User: What surface does this minibinder cover on its target, an exonuclease domain-containing protein from Elusimicrobia?

Target: MQLSEIKFACLDTETTGLSPLEGGKICEIAVSVSQGGRVTEEFSTLINPDMPMHPDVVAIHGITNEMVASAPRFAAVLPKLLSLLDNCVIVAHNADFDVGFLKSEFAQCGMKFPPYPVLDTLKLARKSGRFAKNNLGCIAADLGINPQGWHRAMADTKMAEQIFYYFLTILSKHGVQTLEQLEPFQYKRWKDLIAVNKEN

Starting binder: QFKPGMSKRSLMGLVRLNRLKEQLKSGELSKKKVEAQATDIMLHMRKEGDDELAQRAIELAASVNPNSNVYEMYKEKHKEFYE

Computed backbone of the complex, before any changes:
């Protein structure tokens, strides 16, 4: 599959805790869909997690119990998410975090999370060897990325999206044009993969 | 304890770790539950790339169970992650 033809759904979640296994729930989701390097759709919503949030958690992401009290519960958001993600490759920074929460929320609605292909900008960043620290905020700062006026989850979504396309730009110069060519760069050092491509 | 440039997920790990210490001190959670939850924090922080917080979570788990396998789990994840 050509990367230029793929719909990439960059997403980020804000949560009430670190783990859904400890009762954590999604309280905001943001998605930015792009194709051919152009954003085609953006969607974000607060989500009522149906539980109180600890003040320390509120201090981290700025989402208060009052803000989510009038927000839809996840079940009400689910049809929009399914439509939005249809035929997409999911992109996220430390994607296991967001996908883990999405799987938990789907299961609580009696549904299986679809087997979307997933790309992880944290894995790409680590194997690139380009950054001293690979968390989202540090990479964005190193690259001069400023999430202009976006809030909370959408700000992080836009940072991950810009980081992803920065990586695609670098890798395209080394002949990476398909998903199958891109996927190994999450698991092997870039310099080793690039050296093999030059020999071919 | 919040450092400039910490990811939100690292901040969530720090908050959860500090709360876990409080829950241990108050008796709200058993030592067995504290060990299990500290181990889970370690695994999340390793995936996030926050080795400092992962180490602090290891220390908490070991403090409540000196025979914890958390060090072996950390070494296994370190090997898998960097090799």
């Amino acid at each position: 599959m050509q990367l230029s033809e793929i719909k990439f759904a960059c997403l980020d979640t804000e949560t009430t805790g670190l783990s859904p296994l400890e009762g954590g729930k999604i309280c905001e989701i943001a998605v930015s869909v792009s194709q051919g390097g152009r954003v085609t759709e953006e969607f974000s919503t607060l989500i009522n997690p149906d539980m109180p949030m600890h003040p320390d958690v509120v201090a981290i992401h700025g989402i208060t119990n009052e803000m989510v009290a009038s927000a839809p519960r996840f079940a009400a958001v689910l049809p929009k998410l399914l439509s939005l993600l249809d035929n997409c490759v999911i992109v996220a920074h430390n994607a296991d975090f967001d996908v883990g929460f999405l799987k938990s929320e789907f299961a609580q609605c009696g549904m299986k999370f679809p087997p979307y292909p997933v790309l992880d900008t944290l894995k790409l960043a680590r194997k690139s060897g380009r950054f001293a620290k690979n968390n989202l905020g540090c990479i964005a700062a190193d690259l001069g990325i400023n999430p202009q006026g976006w809030h909370r989850a959408m700000a992080d979504t836009k940072m991950a999206e810009q980081i992803f396309y920065y990586f695609l730009t670098i890798l395209s110069k080394h002949g990476v044009q398909t998903l199958e060519q891109l996927e190994p760069f999450q698991y092997k050092r870039w310099k080793d993969l690039i050296a093999v491509n030059k020999e071919n | 304890q919040f450092k400039p440039g910490m990811s939100k997920r690292s901040l969530m790990g720090l908050v959860r770790l500090n709360r876990l210490k409080e829950q241990l001190k108050s008796g709200e959670l058993s030592k067995k539950k504290v060990e299990a939850q500290a181990t889970d924090i370690m695994l999340h922080m390793r995936k996030e790339g926050d080795d400092e917080l992962a180490q602090r979570a290891i220390e908490l788990a070991a403090s409540v169970n000196p025979n914890s396998n958390v060090y072996e789990m950390y070494k296994e994840k370190h090997k898998e992650f960097y090799e």

Advisor: It covers the target's acidic cluster of Asp12, Glu14, Asp98 and Asp156, a hydrophobic patch around Leu18 and Ile60, and polar residues including Glu22, Asn94 and Arg126. The binder's first two helices make most of the contacts. All structures and binding effects here come from computation rather than measurement.

User: As a first step, is lysine in place of the binder's Leu11, together with alanine in place of Gly13, deleterious to binding?

Advisor: No, the pair is predicted to be advantageous and is kept. In the first helix, Lys11 lies against the target's Ile60 as leucine does, while Ala13, like glycine, only grazes the target's Leu18. The binder's Lys8 also gains a salt bridge to target Asp12. Alanine may steady the helix, but this step cannot separate the two substitutions.

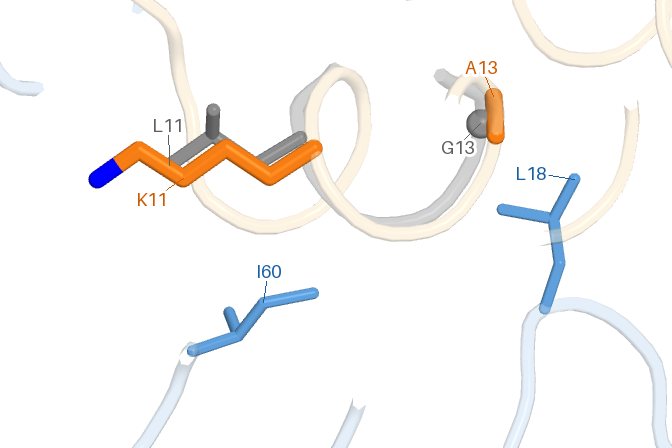
Lysine in place of Leu11 and alanine in place of Gly13 near target Leu18 and Ile60, with old side chains gray, new ones orange and target residues blue. The close-ups each come from a single predicted structure, whose polar contacts are dashed; a bond that most other predictions lack is treated as absent in the text.

User: My colleague thinks alanine in place of Gln37 binds more poorly than the best design so far. Is that true?

Advisor: No, it is predicted to bind more strongly, so it carries forward. Gln37, in the second helix, rests against the target's Glu22, which alanine hardly reaches. That contact seems dispensable, and alanine's preference for helices may help.

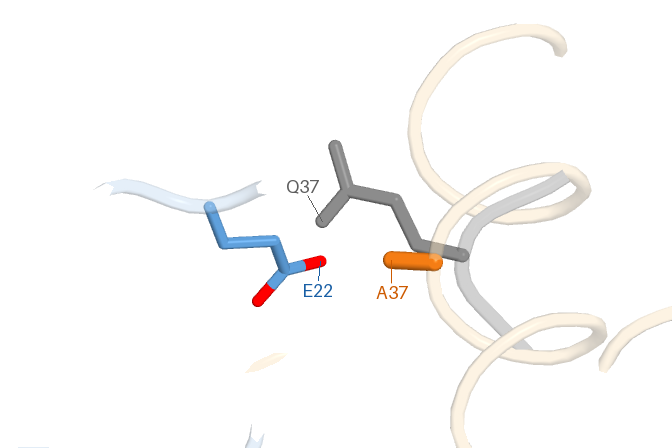
Alanine in place of Gln37, near target Glu22.

User: What happens if we go with tyrosine in place of Lys11 and glutamine in place of Gly49?

Advisor: Predicted binding gets much weaker, and neither is kept. Tyr11 still meets the target's Ile60, but the binder's Phe2 loses its contact there. Gln49 reaches target Arg126 and hydrogen-bonds to target Asn134, whereas glycine only brushes Arg126. The binder's loop may need glycine's flexibility, or tyrosine may crowd its neighbors; either could be responsible.

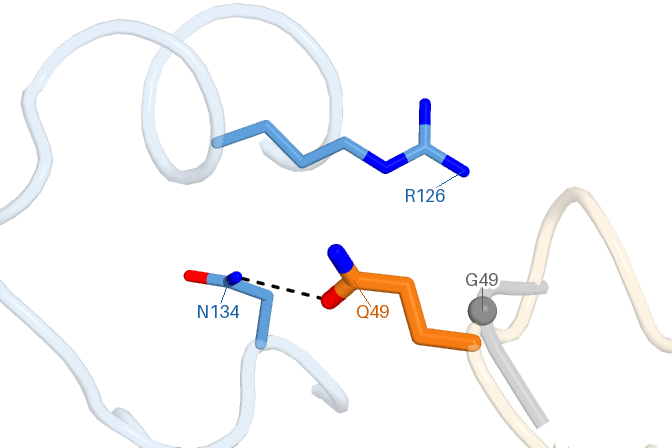
Glutamine in place of Gly49, near target Arg126 and Asn134.

User: Is binding worse or better with asparagine in place of Val15?

Advisor: Neither; it is computed to be about the same, and valine stays. Both side chains sit against the target's Asp56 from the first helix. The binder's Arg19 gains a salt bridge to that aspartate while its Arg46 loses a backbone hydrogen bond to target Arg126, so gains and losses may cancel.

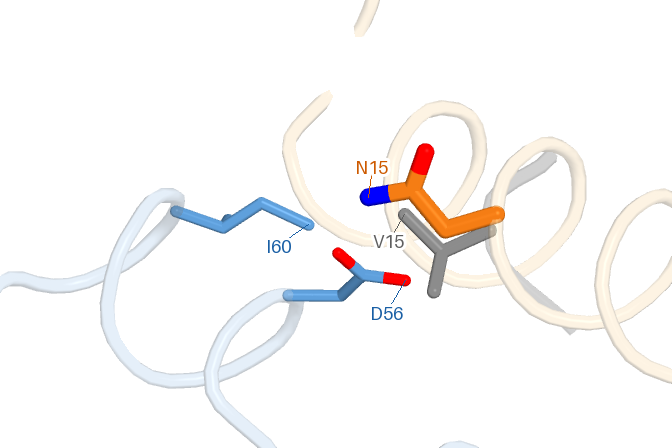
Asparagine in place of Val15, near target Asp56 and Ile60.

User: Predict the consequence of valine in place of Ile41 for target engagement.

Advisor: Stronger engagement is expected, and valine joins the best design so far. Isoleucine in this second-helix position only skims the target's Leu18, yet the smaller valine settles against it, as does the binder's Met12. Removing one carbon may let both helices fit more closely around that leucine.

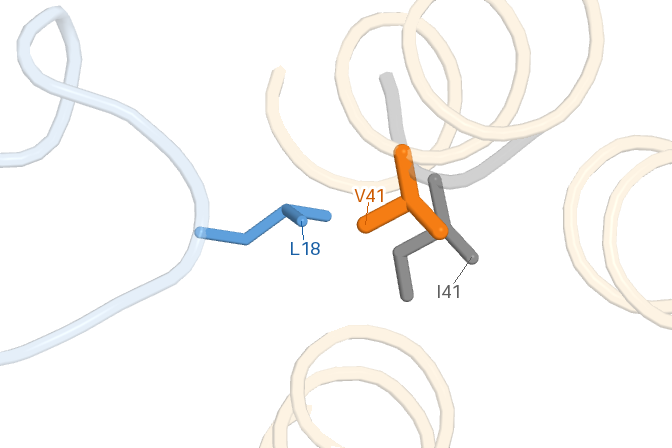
Valine in place of Ile41, near target Leu18.

User: With Val41 present, is asparagine in place of Val15 deleterious?

Advisor: Yes, it is now predicted to be deleterious, so Val15 remains. Contact with target Asp56 persists, but the binder's Lys8 loses its salt bridge to target Asp12, and its Met12 leaves target Val57. A substitution tolerated in one design can be costly in a close relative.

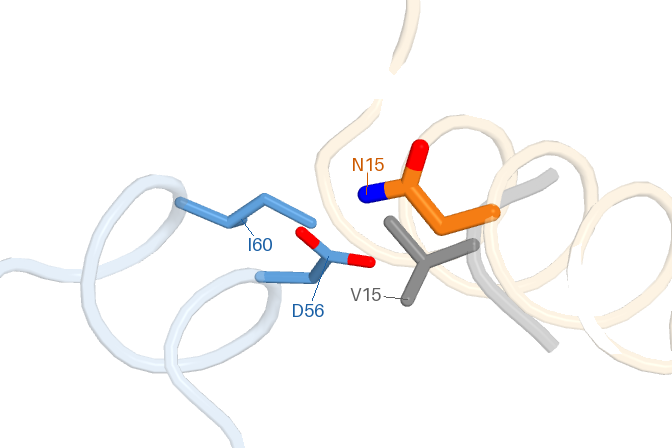
Asparagine in place of Val15, beside target Asp56 and Ile60.

User: My colleague expects poorer binding with histidine in place of Lys8. Do you agree?

Advisor: Yes, predicted binding is far poorer, and lysine stays. From the first helix, Lys8 forms salt bridges with the target's Asp12, Glu14 and Asp156. Histidine hydrogen-bonds to Glu14 and touches the target's Ile60 and His61, but makes none of those bridges. Being shorter and mostly uncharged, it probably cannot satisfy the acidic cluster.

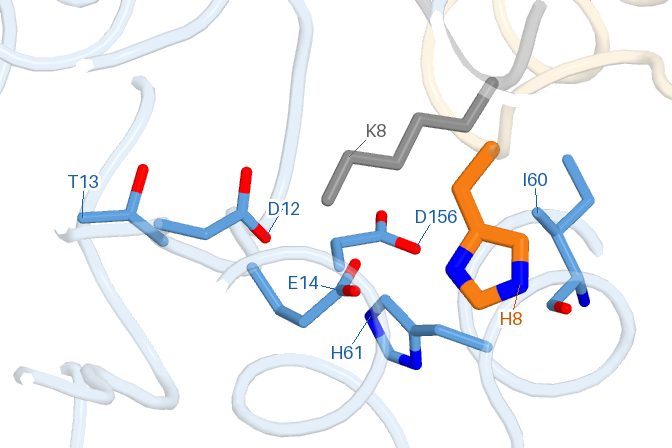
Histidine in place of Lys8, near target Asp12, Glu14, Ile60, His61 and Asp156.

User: What happens to binding with arginine in place of Ala13?

Advisor: It gets much weaker in the prediction, so alanine is retained. Arginine makes fuller contact with the target's Leu18, but the binder's Gly5 and Ser7 lose their hold on target Asn135, and its Lys8 loses the bridge to target Asp12. Accommodating the long side chain may shift the first helix and the loop before it.

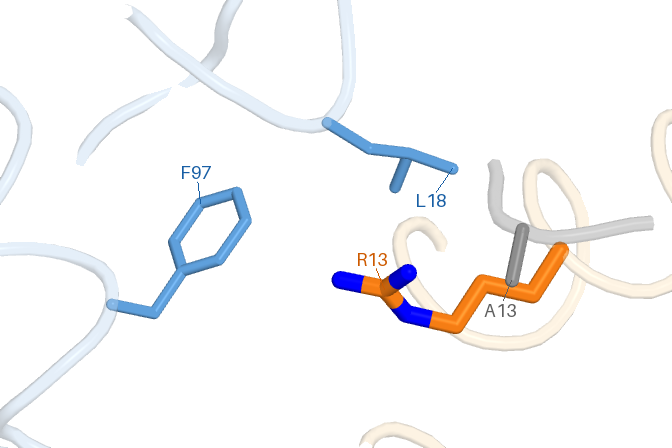
Arginine in place of Ala13, near target Leu18 and Phe97.

User: Is binding worse or better with isoleucine in place of Met12?

Advisor: Much worse, as modelled, and it is dropped. Methionine extends from the first helix across the target's Gly17, Leu18, Val57 and Ile60. Isoleucine misses Val57, and the binder's Ser7 loses target Asn135. Both side chains are hydrophobic, so shape is the likely problem: isoleucine branches right beside the backbone.

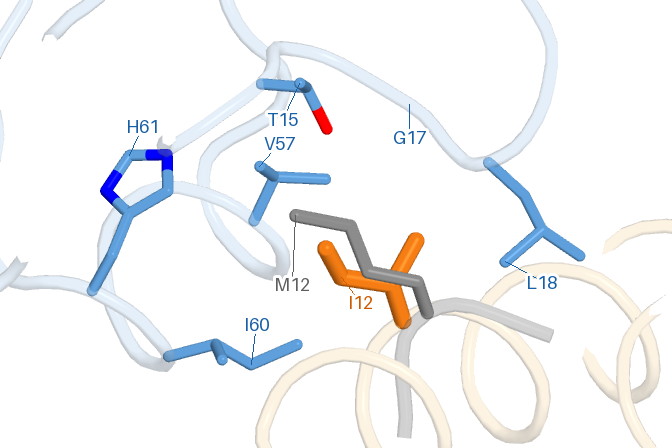
Isoleucine in place of Met12, near target Gly17, Leu18, Val57 and Ile60.

User: Predict how aspartate in place of Glu48 affects engagement.

Advisor: Weaker engagement is expected, so glutamate stays at the end of the second helix. Both hydrogen-bond to the target's Asn94 and, through the backbone, to its Arg126. However, the binder's Arg9 loses a hydrogen bond to the backbone of target His93, and its Val41 leaves target Leu18. Reaching Asn94 with a shorter side chain may pull the binder out of position.

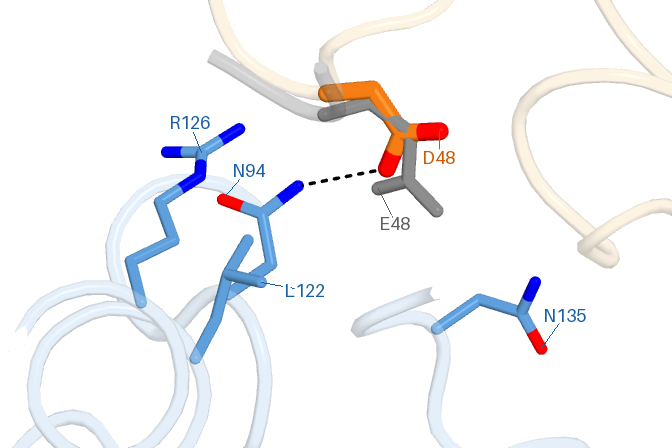
Aspartate in place of Glu48, near target Asn94 and Arg126.

User: Is leucine in place of Met12 deleterious?

Advisor: No, it is computed to be advantageous and carries forward. Leucine preserves methionine's contacts with the target's Gly17, Leu18, Val57 and Ile60, and the binder's Ala13 now rests on Leu18. Leucine is less flexible than methionine and branches farther out than isoleucine, which may suit both the patch and the helix.

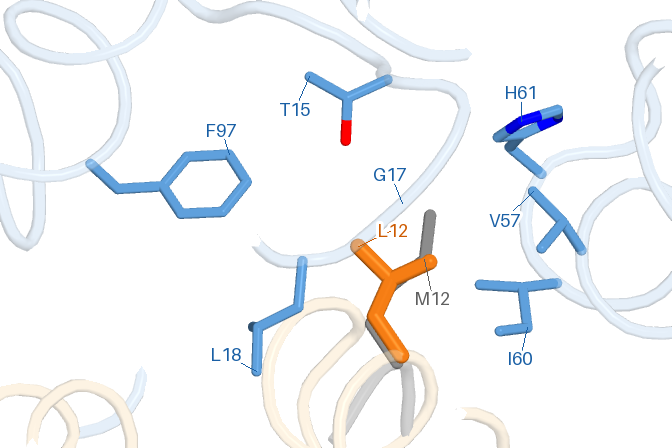
Leucine in place of Met12, near target Gly17, Leu18, Val57 and Ile60.

User: Does valine in place of Phe81 weaken binding, as my colleague suspects?

Advisor: No, predicted binding is comparable, and Phe81 stays. From the fourth helix, phenylalanine only brushes the target's Arg126 and Lys127. Valine makes firmer contact with Arg126 to no evident benefit, suggesting that this contact matters little.

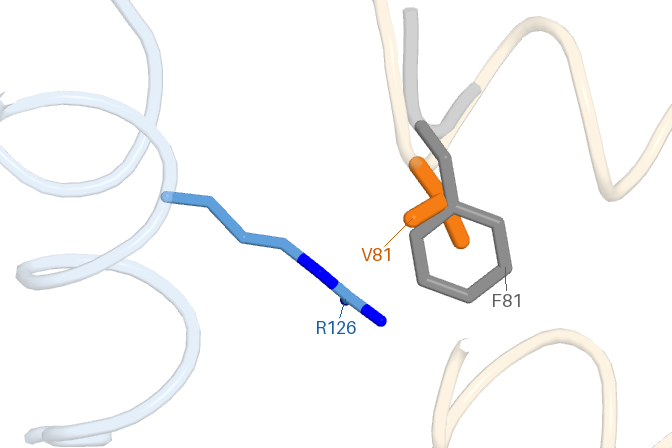
Valine in place of Phe81, near target Arg126.

User: What happens if we go back to glycine in place of Ala13?

Advisor: Very little; modelled binding is roughly unchanged, and alanine remains. Glycine gives up most of the contact with target Leu18, while the binder's Met45 gains one there. This hints that Lys11 matters more in the first step, although the surrounding design now differs.

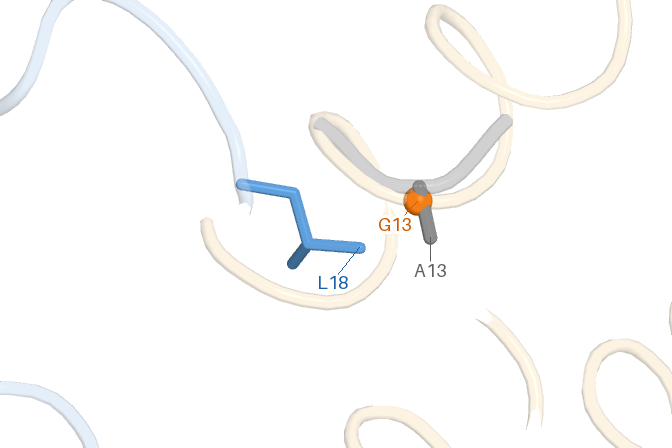
Glycine in place of Ala13, near target Leu18.

User: Is binding worse or better with valine in place of Arg46?

Advisor: Better, by prediction, and valine enters the best design so far. Arg46, in the second helix, by now hardly meets the target's Arg126, and valine has no lasting target contact. The contacts do not explain the gain, though removing a positive charge near Arg126 might ease repulsion.

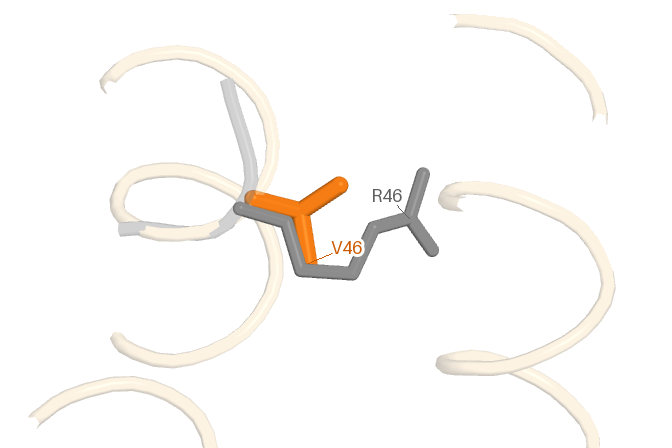
Valine in place of the binder's Arg46.

User: In this design, what do you predict for aspartate in place of Glu48?

Advisor: Weaker engagement is again predicted, and Glu48 is retained. The hydrogen bond to target Asn94 survives, but the binder's Lys8, Ala13 and His44 lose their packing against the target's Ile60, Leu18 and Ser19, respectively. Once more the losses fall elsewhere, supporting the idea that glutamate's length matters.

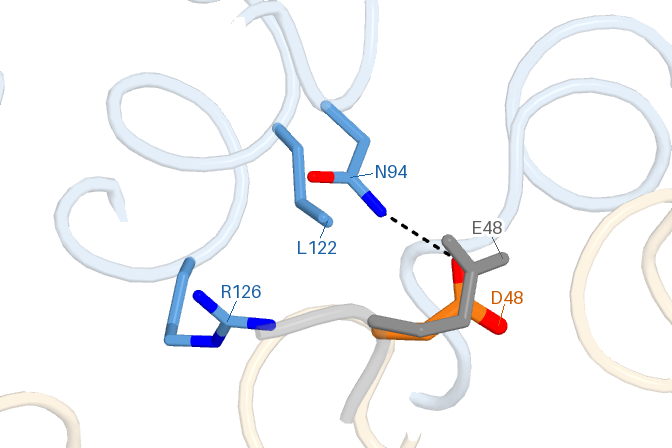
Aspartate in place of Glu48, near target Asn94, Leu122 and Arg126.

User: Is tyrosine in place of Glu52 deleterious?

Advisor: No, it is predicted to be neutral, and it is not adopted. Neither side chain makes a lasting contact with the target from this third-helix position, which probably explains the tolerance.

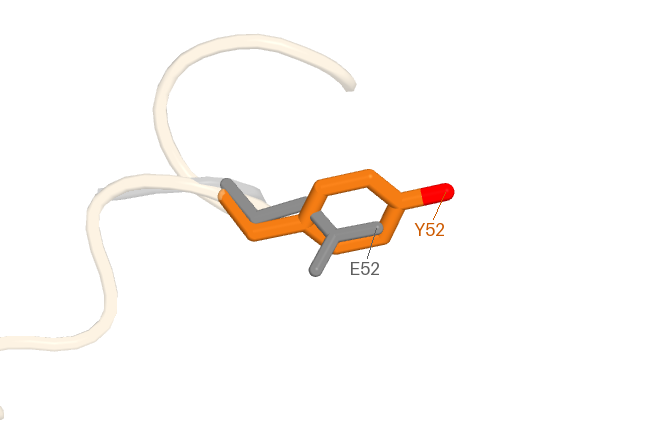
Tyrosine in place of the binder's Glu52.

User: My colleague thinks phenylalanine in place of Asp40 binds more poorly. What is your view?

Advisor: The prediction agrees, by a large margin, so aspartate stays. Asp40, in the second helix, hydrogen-bonds to the target's Ser19 despite lying near the like charge of target Glu22. Phenylalanine trades that bond for contact with target Leu21, and the binder's His44 also loses Ser19. The polar fit apparently outweighs any repulsion.

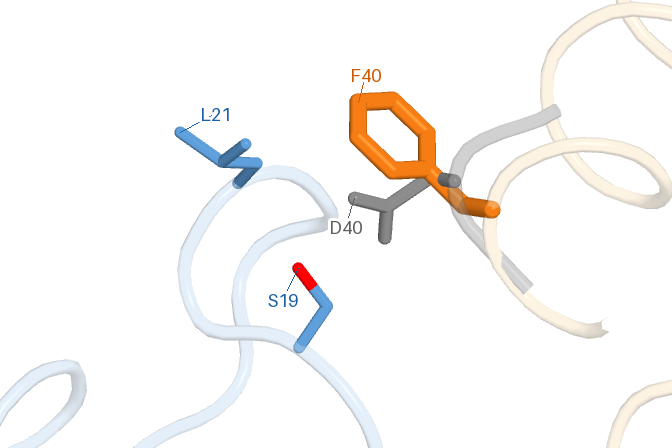
Phenylalanine in place of Asp40, near target Ser19 and Leu21.

User: Which design is best overall?

Advisor: It carries Lys11, Leu12, Ala13, Ala37, Val41 and Val46. It is predicted to bind far better than the start, with a confidently modelled interface.

Final binder: QFKPGMSKRSKLALVRLNRLKEQLKSGELSKKKVEAAATDVMLHMVKEGDDELAQRAIELAASVNPNSNVYEMYKEKHKEFYE

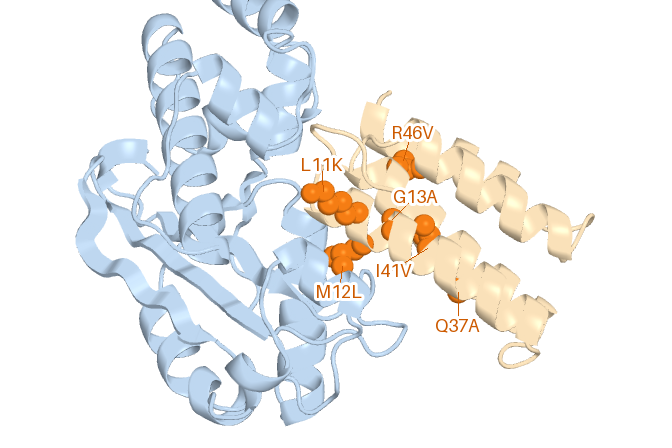
The whole final complex, with the target pale blue, the binder pale orange and side chains that differ from the start as orange spheres.

User: What does this target want from a binder?

Advisor: The predictions favor long, positive side chains at the acidic cluster: binder Lys8 bridges to target Glu14 and Asp156, and binder Arg9, never varied here, to target Asp12 and Asp98. Around the target's Leu18 and Ile60, they favor closely fitting binder residues, with leucine at 12, valine at 15 and 41, and something small at 13. Polar contacts complete the interface, with the binder's Asp40, Lys47 and Glu48 meeting the target's Ser19, Asp96 and Asn94, respectively. Alanine at 37 and valine at 46 are preferred despite making little or no contact.

In the binder, the predictions argue against histidine at 8, isoleucine at 12, arginine at 13, phenylalanine at 40, aspartate at 48, and Tyr11 combined with Gln49. Several of these add a local contact while others are lost, so a substitution is best judged across the whole interface.